# Tuning a nanobody against ribosomal protein bS16

The target was bS16, a protein of the small ribosomal subunit, from Lentisphaerota bacteria.

Target sequence: MSVVIRLRRTGKRNAACHRIVVTDSRKPRDGSFLENIGVYDPRHKFEKIDLERVDYWIPRGAQPSETVAAIIKRARAGQSPDATSSAAAEAAKTEA

Starting nanobody: QVQLVESGGGLVQAGASLRLSCAASGSVSSGGSEVMGWYRQAPGKQRELVAAIHIEFGVTNYADSVKGRFTISRDRAKNMVYLQMNSLKPEDTAVYYCNFEYDGDDYDYESWGQGTQVTVSS

Here is the predicted structure of the unmutated complex.
């Protein structure tokens, strides 16, 4: 099984509203998926990805699409308060 | 279908705080995107977005005019969305409306509350 992390379109009226999903690379974009790990909705200016789930799947061979890779990069750069806060809290605990 | 009831509006002095609440009742299909938000309309002006929140993931978006002063949050267990409005200015005077928006594979749905008046005196 070859696993990818890609956008899956949501809703009929808003073609730009997407889930970020982990799925088998052989599945259609509108088909079933293994896990929903985020949202990409430029209409509402929402962009969020669960980096803990990304960190689980990437070492297990998951391949993000170009768009998802860019979202991951932005989230890791500390532009997301949730991702930055979680990382800082874990680092503080470990260092103590 | 989803019904929305706003509360928490009123008359306050500039610099004060208010917390608006929006109670949602009813349901939509699962598996779609649920977004709630606050819009406002001052007399003679167009309705404008104030803040929006994605219910599942909690990600938010704010109008530039309210960033740093207003905070949107949700309580999924109570089907509530809140708008904490700090450092209020006279230009924040408006009717504030709660909005619910659902985008699903099968259908789209939108609902509005009746609005709650916020008046900020100098």
């Amino acid at each position: 099984m070859s696993v990818v992390i890609r956008l899956r379109r949501t809703g009929k009226r808003n073609a730009a509203c997407h889930r970020i999903v982990v799925t088998d690379s052989r599945k259609p974009r509108d088909g079933s998926f293994l896990e929903n790990i985020g949202v990409y909705d430029p209409r509402h200016k929402f962009e969020k990805i669960d980096l803990e789930r990304v960190d689980y799947w990437i070492p297990r061979g998951a391949q993000p699409s170009e768009t998802v890779a860019a979202i991951i990069k932005r989230a890791r750069a500390g532009q997301s308060p949730d991702a930055t806060s979680s990382a800082a809290a874990e680092a503080a605990k470990t260092e103590a | 279908q989803v019904q929305l009831v706003e509360s928490g509006g009123g008359l306050v002095q500039a610099g004060a705080s208010l917390r608006l609440s929006c109670a949602a009742s009813g349901s939509v299909s699962s598996g779609g995107s649920e977004v709630m938000g606050w819009y406002r309309q001052a007399p003679g002006k167009q309705r404008e977005l104030v803040a929006a929140i994605h219910i599942e993931f909690g990600v938010t978006n704010y109008a530039d005019s309210v960033k740093g002063r207003f905070t949107i949050s949700r309580d999924r267990a109570k089907n509530m969305v809140y708008l904490q409005m700090n450092s209020l200015k006279p230009e924040d005077t408006a009717v504030y409306y709660c909005n619910f928006e659902y985008d699903g594979d099968d259908y789209d749905y939108e609902s509005w509350g009746q609005g709650t008046q916020v008046t900020v005196s100098s």

The site spanned strands and loops of bS16, including Arg9 to Lys12, Asn36 to Val39 and Arg43 to Lys48. Numbering runs sequentially along each chain, with no antibody scheme. All structures and binding effects here were computed rather than measured, and they may be mistaken.

Each mutant was built on the current lead, the best design up to that point, and compared with it.

## Ala52→Ile and Phe57→Arg

The Ala52→Ile, Phe57→Arg mutant was predicted to lose much of its affinity. In the starting binder's CDR2, Ala52 touched target Phe46, while Phe57 lay across the target's Asn36–Val39 strand. The mutant had no reliable pose. Trading a flat ring for a flexible cation may have suited that strand poorly, though neither change was tested alone here.

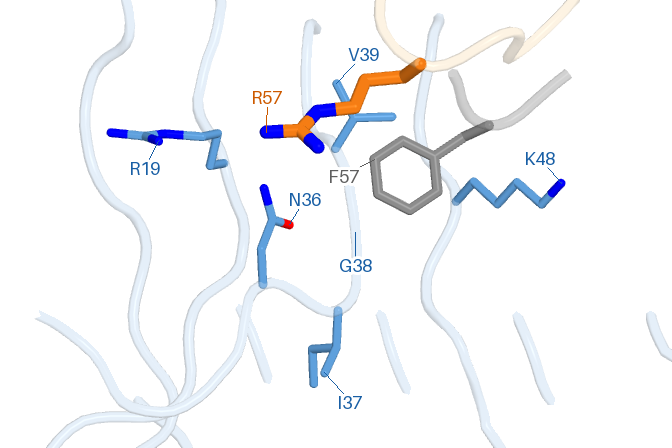
Phe57→Arg near target Asn36–Val39, with the old side chain gray, the new one orange and target residues blue. Throughout, dashed lines are the polar contacts of just the one model drawn; the discussion ignores those that don't recur across predictions.

## Gly32→Asp and Glu101→Pro

Per the model, Gly32→Asp with Glu101→Pro probably impaired recognition severely. CDR1's Gly32 had grazed target Thr10 and Arg19, and CDR3's Glu101 had made a salt bridge to target Arg43 and a hydrogen bond to His44. No dependable complex emerged. Proline cannot make those side-chain bonds, and both changes restrict the backbone, so either could have been responsible.

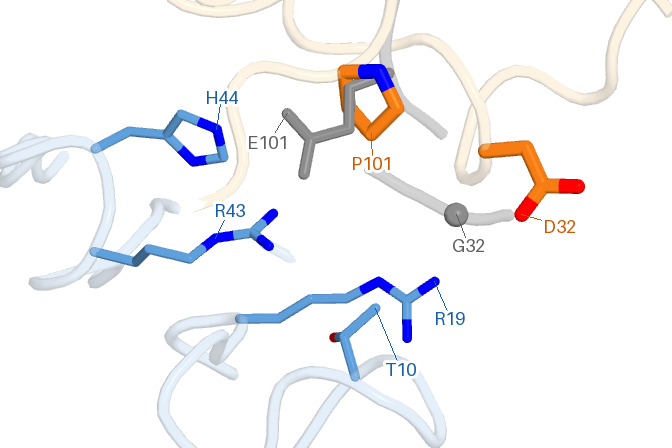
Gly32→Asp and Glu101→Pro laid onto the earlier pose, with target Thr10, Arg19, Arg43 and His44.

## Phe57→Leu

The binder bearing Phe57→Leu was expected to engage bS16 far less tightly than the lead. With the ring gone from the target's Asn36–Val39 strand, the pose became uncertain. Leucine is also hydrophobic, which suggested that a broad, flat face mattered here.

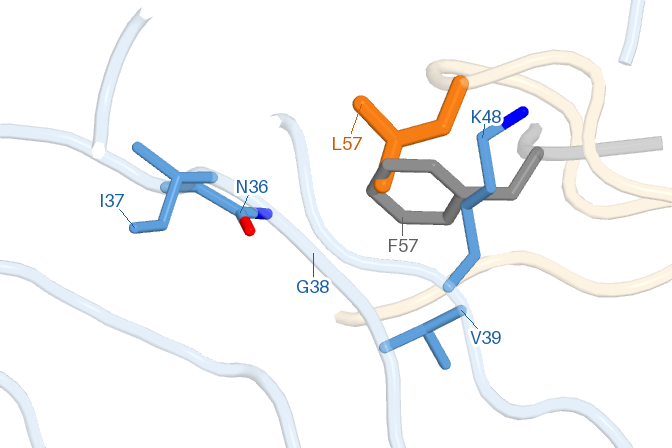
Phe57→Leu beside target Asn36–Val39 and Lys48.

## Val59→Leu

The Val59→Leu mutant lost predicted affinity. This CDR2 valine had rested against target Phe46 and Lys48, whereas the leucine version could not be placed with confidence. The longer side chain may have fitted the space poorly.

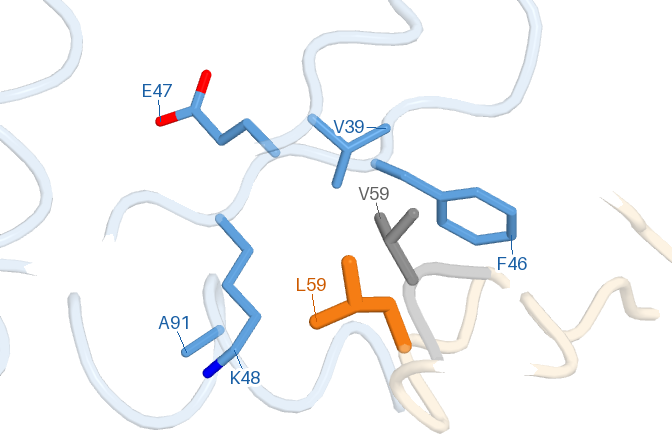
Val59→Leu near target Val39 and Phe46–Lys48.

## Ala52→Val and Asp103→Tyr

In the model, Ala52→Val with Asp103→Tyr probably enhanced recognition, and this mutant became the lead. Val52 reached target His44 as well as Phe46. In CDR3, Tyr103 replaced aspartate's salt bridge to target Arg43 with a hydrogen bond and also leaned on His44. Binder Asp108 gained contacts with target Gly11 and Lys12, while binder Asn61 left Phe46. Both changes added nonpolar contact, but their contributions could not be separated.

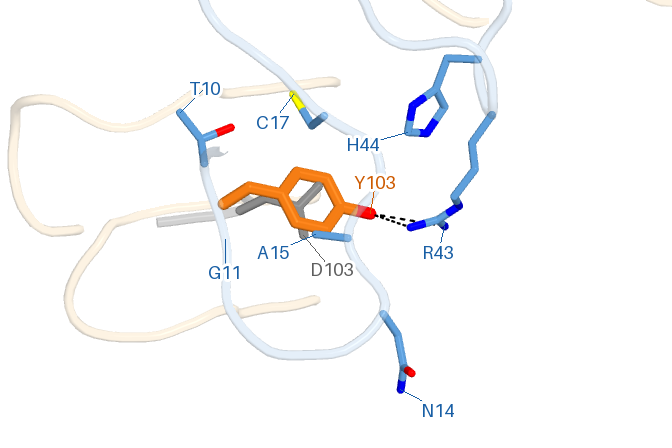
Asp103→Tyr among target Thr10, Gly11, Ala15, Arg43 and His44.

## Asp105→Trp

With Asp105→Trp, the modelled binder held the target less tightly. This CDR3 aspartate had formed a salt bridge with target Arg8 and a backbone hydrogen bond to Lys12. Tryptophan only brushed Arg8–Thr10, and binder Asp108 lost some of its hold too. A bulky neutral ring seemed a poor match for this basic patch.

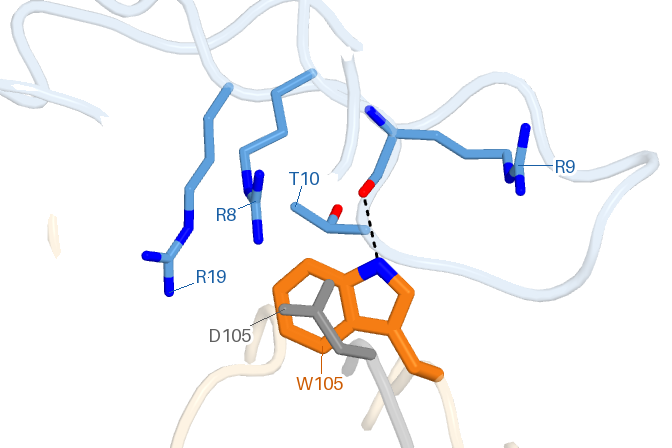
Asp105→Trp near target Arg8–Thr10 and Arg19.

## Phe57→Ile and Gly104→Ala

A large affinity loss was predicted for Phe57→Ile with Gly104→Ala. Phe57 had covered the target strand and Lys48, while CDR3's Gly104 had hydrogen-bonded to target Gly11, backbone to backbone. No trustworthy pose remained. Losing the ring echoed the leucine result, although alanine might also have strained the loop.

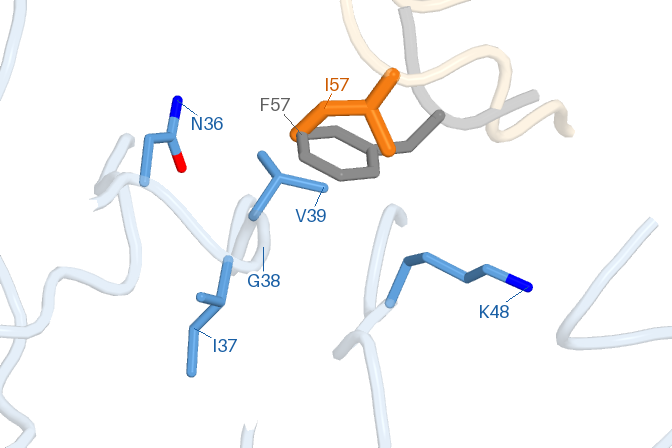
Phe57→Ile beside target Asn36–Val39 and Lys48.

## Phe57→Trp

According to the model, Phe57→Trp probably improved recognition, making it the new lead. Tryptophan covered the same Asn36–Val39 stretch of the target, though without phenylalanine's packing against Lys48. Glycine has no side chain, so target Gly38 plausibly offered a flat surface for the wider ring. That would also fit the setbacks with arginine, leucine and isoleucine.

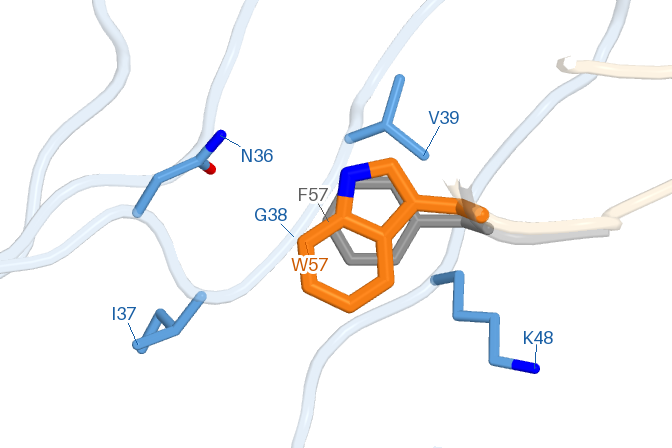
Phe57→Trp beside target Asn36–Val39 and Lys48.

## Val52→Tyr and Tyr103→Arg

The binder carrying Val52→Tyr and Tyr103→Arg was computed to bind much less tightly. Tyr52 kept valine's contacts with target His44 and Phe46 and added a hydrogen bond to the His44 backbone. Tyr103, however, had touched target Thr10, Ala15 and His44 and bonded to Arg43, whereas Arg103 put a positive charge next to that arginine. Binder Asp108 also lost its bond to target Lys12. Repulsion was a plausible cause, but Tyr52's bulk could have contributed.

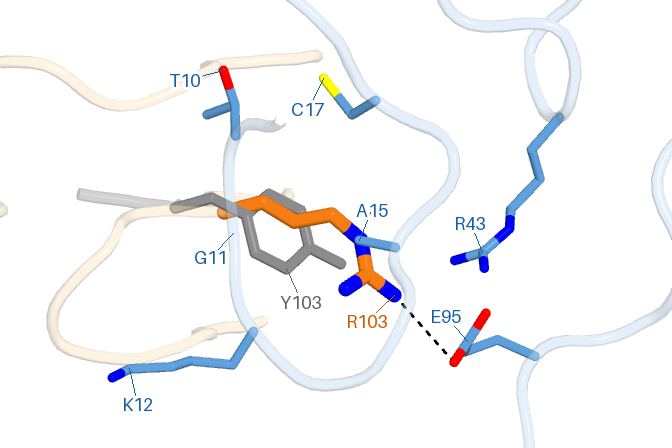
Tyr103→Arg near target Thr10–Lys12, Ala15 and Arg43.

## Val52→Ile

The Val52→Ile mutant roughly kept the lead's predicted affinity and was not adopted. Isoleucine met target His44 and Phe46 as valine had, although the binder's Glu101 lost its salt bridge and Asp105 its backbone bond. This tolerance pointed toward Arg57 as the likelier problem in the first mutant.

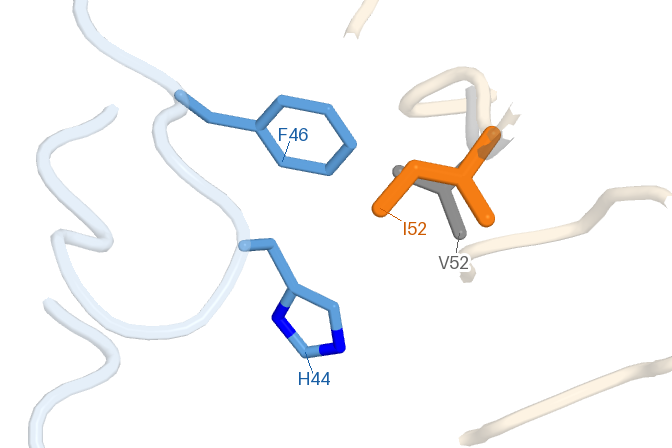
Val52→Ile against target His44 and Phe46.

## Val59→Tyr

Computationally, Val59→Tyr probably damaged recognition badly. Valine's fit against target Phe46 and Lys48 gave way to an unreliable pose. With both leucine and tyrosine faring worse, the position appeared to have little spare room.

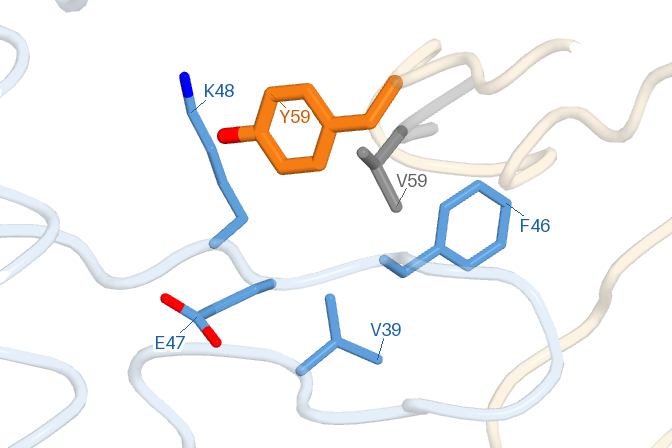
Val59→Tyr near target Val39 and Phe46–Lys48.

## Tyr109→Glu

The binder with Tyr109→Glu was predicted to engage about as tightly as the lead, which stayed in place. Neither side chain at this CDR3 position touched the target consistently, so the added charge apparently found no partner.

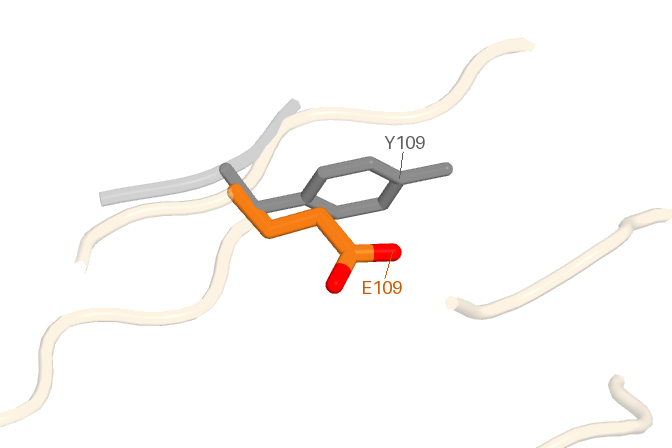
Tyr109→Glu, with no target residue close enough to draw.

## Ile53→Val

The Ile53→Val mutant also had essentially unchanged predicted affinity and was left behind. Both versions of this CDR2 residue only skimmed target Phe46, so trimming a methyl group presumably cost little.

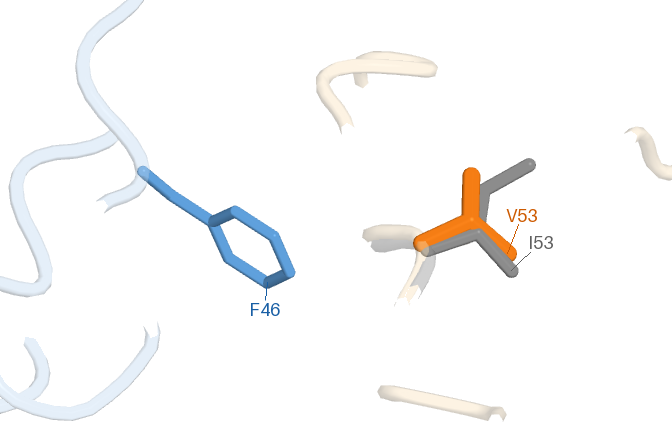
Ile53→Val near target Phe46.

## Asp108→Met

Per the model, Asp108→Met probably strengthened recognition, and it took over as the lead. Aspartate had pressed against target Gly11 and Lys12 and bonded to the Lys12 backbone, while methionine made only glancing contact with Lys12 and Ala15.

Elsewhere, binder Gly32 gained a backbone hydrogen bond to target Arg19, and binder Tyr103 spread onto target Gly11 and Ala16. The binder's Glu101 and Asp105 lost their salt bridges, and Asp105 its backbone bond. Methionine's own contacts did not explain the gain, which may have come from the loops settling differently.

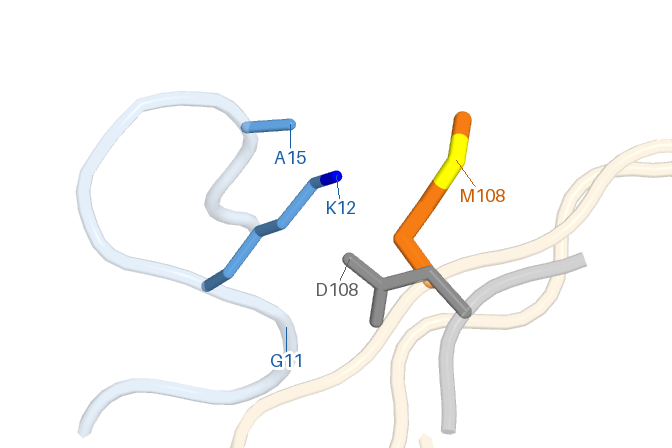
Asp108→Met near target Gly11, Lys12 and Ala15.

## Ser33→Trp

The binder bearing Ser33→Trp was modelled as gripping far less tightly. This CDR1 serine had hydrogen-bonded to target Thr10 and touched Cys17. Tryptophan reached further, to His18, Arg19 and Val39, but gave up that bond. The binder also lost Gly32's bond to Arg19 and some Tyr103 packing, suggesting that the ring displaced its neighbors.

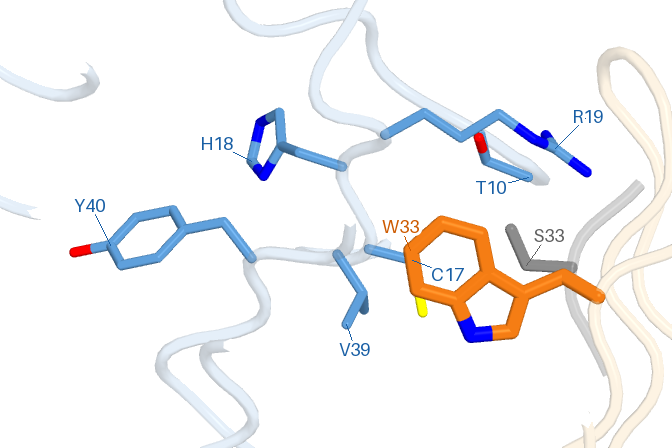
Ser33→Trp among target Thr10, Cys17–Arg19, Val39 and Tyr40.

## Val35→Tyr

Predicted affinity fell sharply for Val35→Tyr. Like the CDR1 valine it replaced, tyrosine contacted target His44 and Phe46, and it also reached Cys17 and hydrogen-bonded to Asp41. Yet binder Ser33 lost its hold on target Thr10 and Cys17, and binder Tyr103 left Ala16. Crowding seemed to outweigh the new contacts.

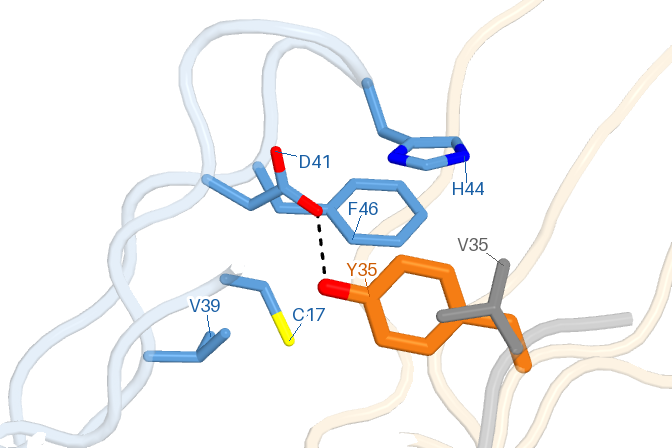
Val35→Tyr among target Cys17, Val39, Asp41, His44 and Phe46.

## Ile53→Trp and Tyr107→Asp

In the model, Ile53→Trp with Tyr107→Asp probably weakened recognition. Before and after, binder position 53 only grazed target Phe46, and CDR3 position 107 only grazed target Gly11 and Lys12. Binder Asn61 gained contact with target His44. These contacts left the decline unexplained.

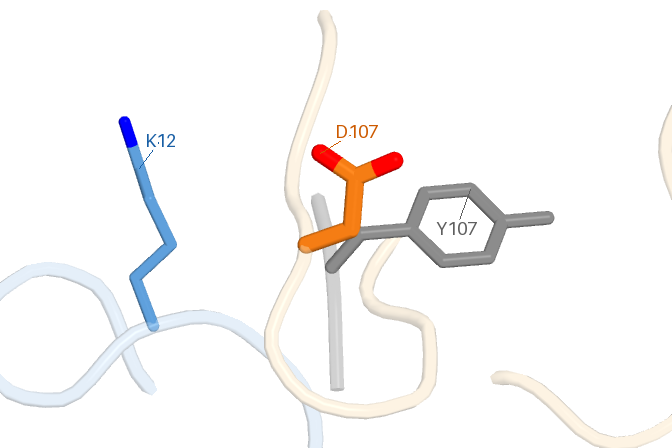
Tyr107→Asp near target Lys12, with the old binder laid onto the new pose.

## What bS16 wants from a binder

The best design carried Ala52→Val, Phe57→Trp, Asp103→Tyr and Asp108→Met. It was predicted to bind far better than the start, with a confidently modelled interface.

Final nanobody: QVQLVESGGGLVQAGASLRLSCAASGSVSSGGSEVMGWYRQAPGKQRELVAVIHIEWGVTNYADSVKGRFTISRDRAKNMVYLQMNSLKPEDTAVYYCNFEYYGDDYMYESWGQGTQVTVSS

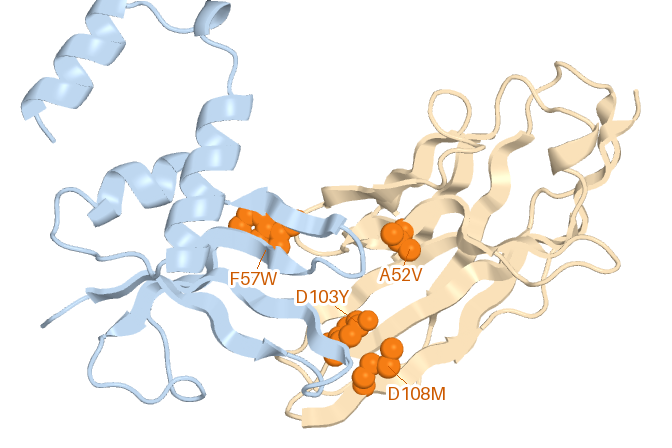
The final complex, with the target pale blue, the binder pale orange and the changed side chains as orange spheres.

The predictions favored a broad aromatic at binder position 57, ideally tryptophan, over the target's Asn36–Val39 strand. Around target His44 and Phe46, they favored compact hydrophobic residues: valine at binder positions 35 and 59, and valine or isoleucine at 52. Binder Tyr103, introduced together with Val52, combined a hydrogen bond to target Arg43 with packing from Thr10 to Cys17. Methionine was preferred over aspartate at 108, perhaps indirectly.

Small binder residues supplied hydrogen bonds, from Gly31 and Gly32 to target Arg19, Ser33 to Thr10, and Gly104 to Gly11. The binder's Asn61 and Glu101 bonded to target His44, and its Asp106 paired with target Arg9.

The predictions argued against bulky rings at binder positions 33, 35, 59 and 105, nonaromatic residues at 57, and probably positive charge beside target Arg43. Extra contacts from a larger side chain did not help when they cost its neighbors theirs.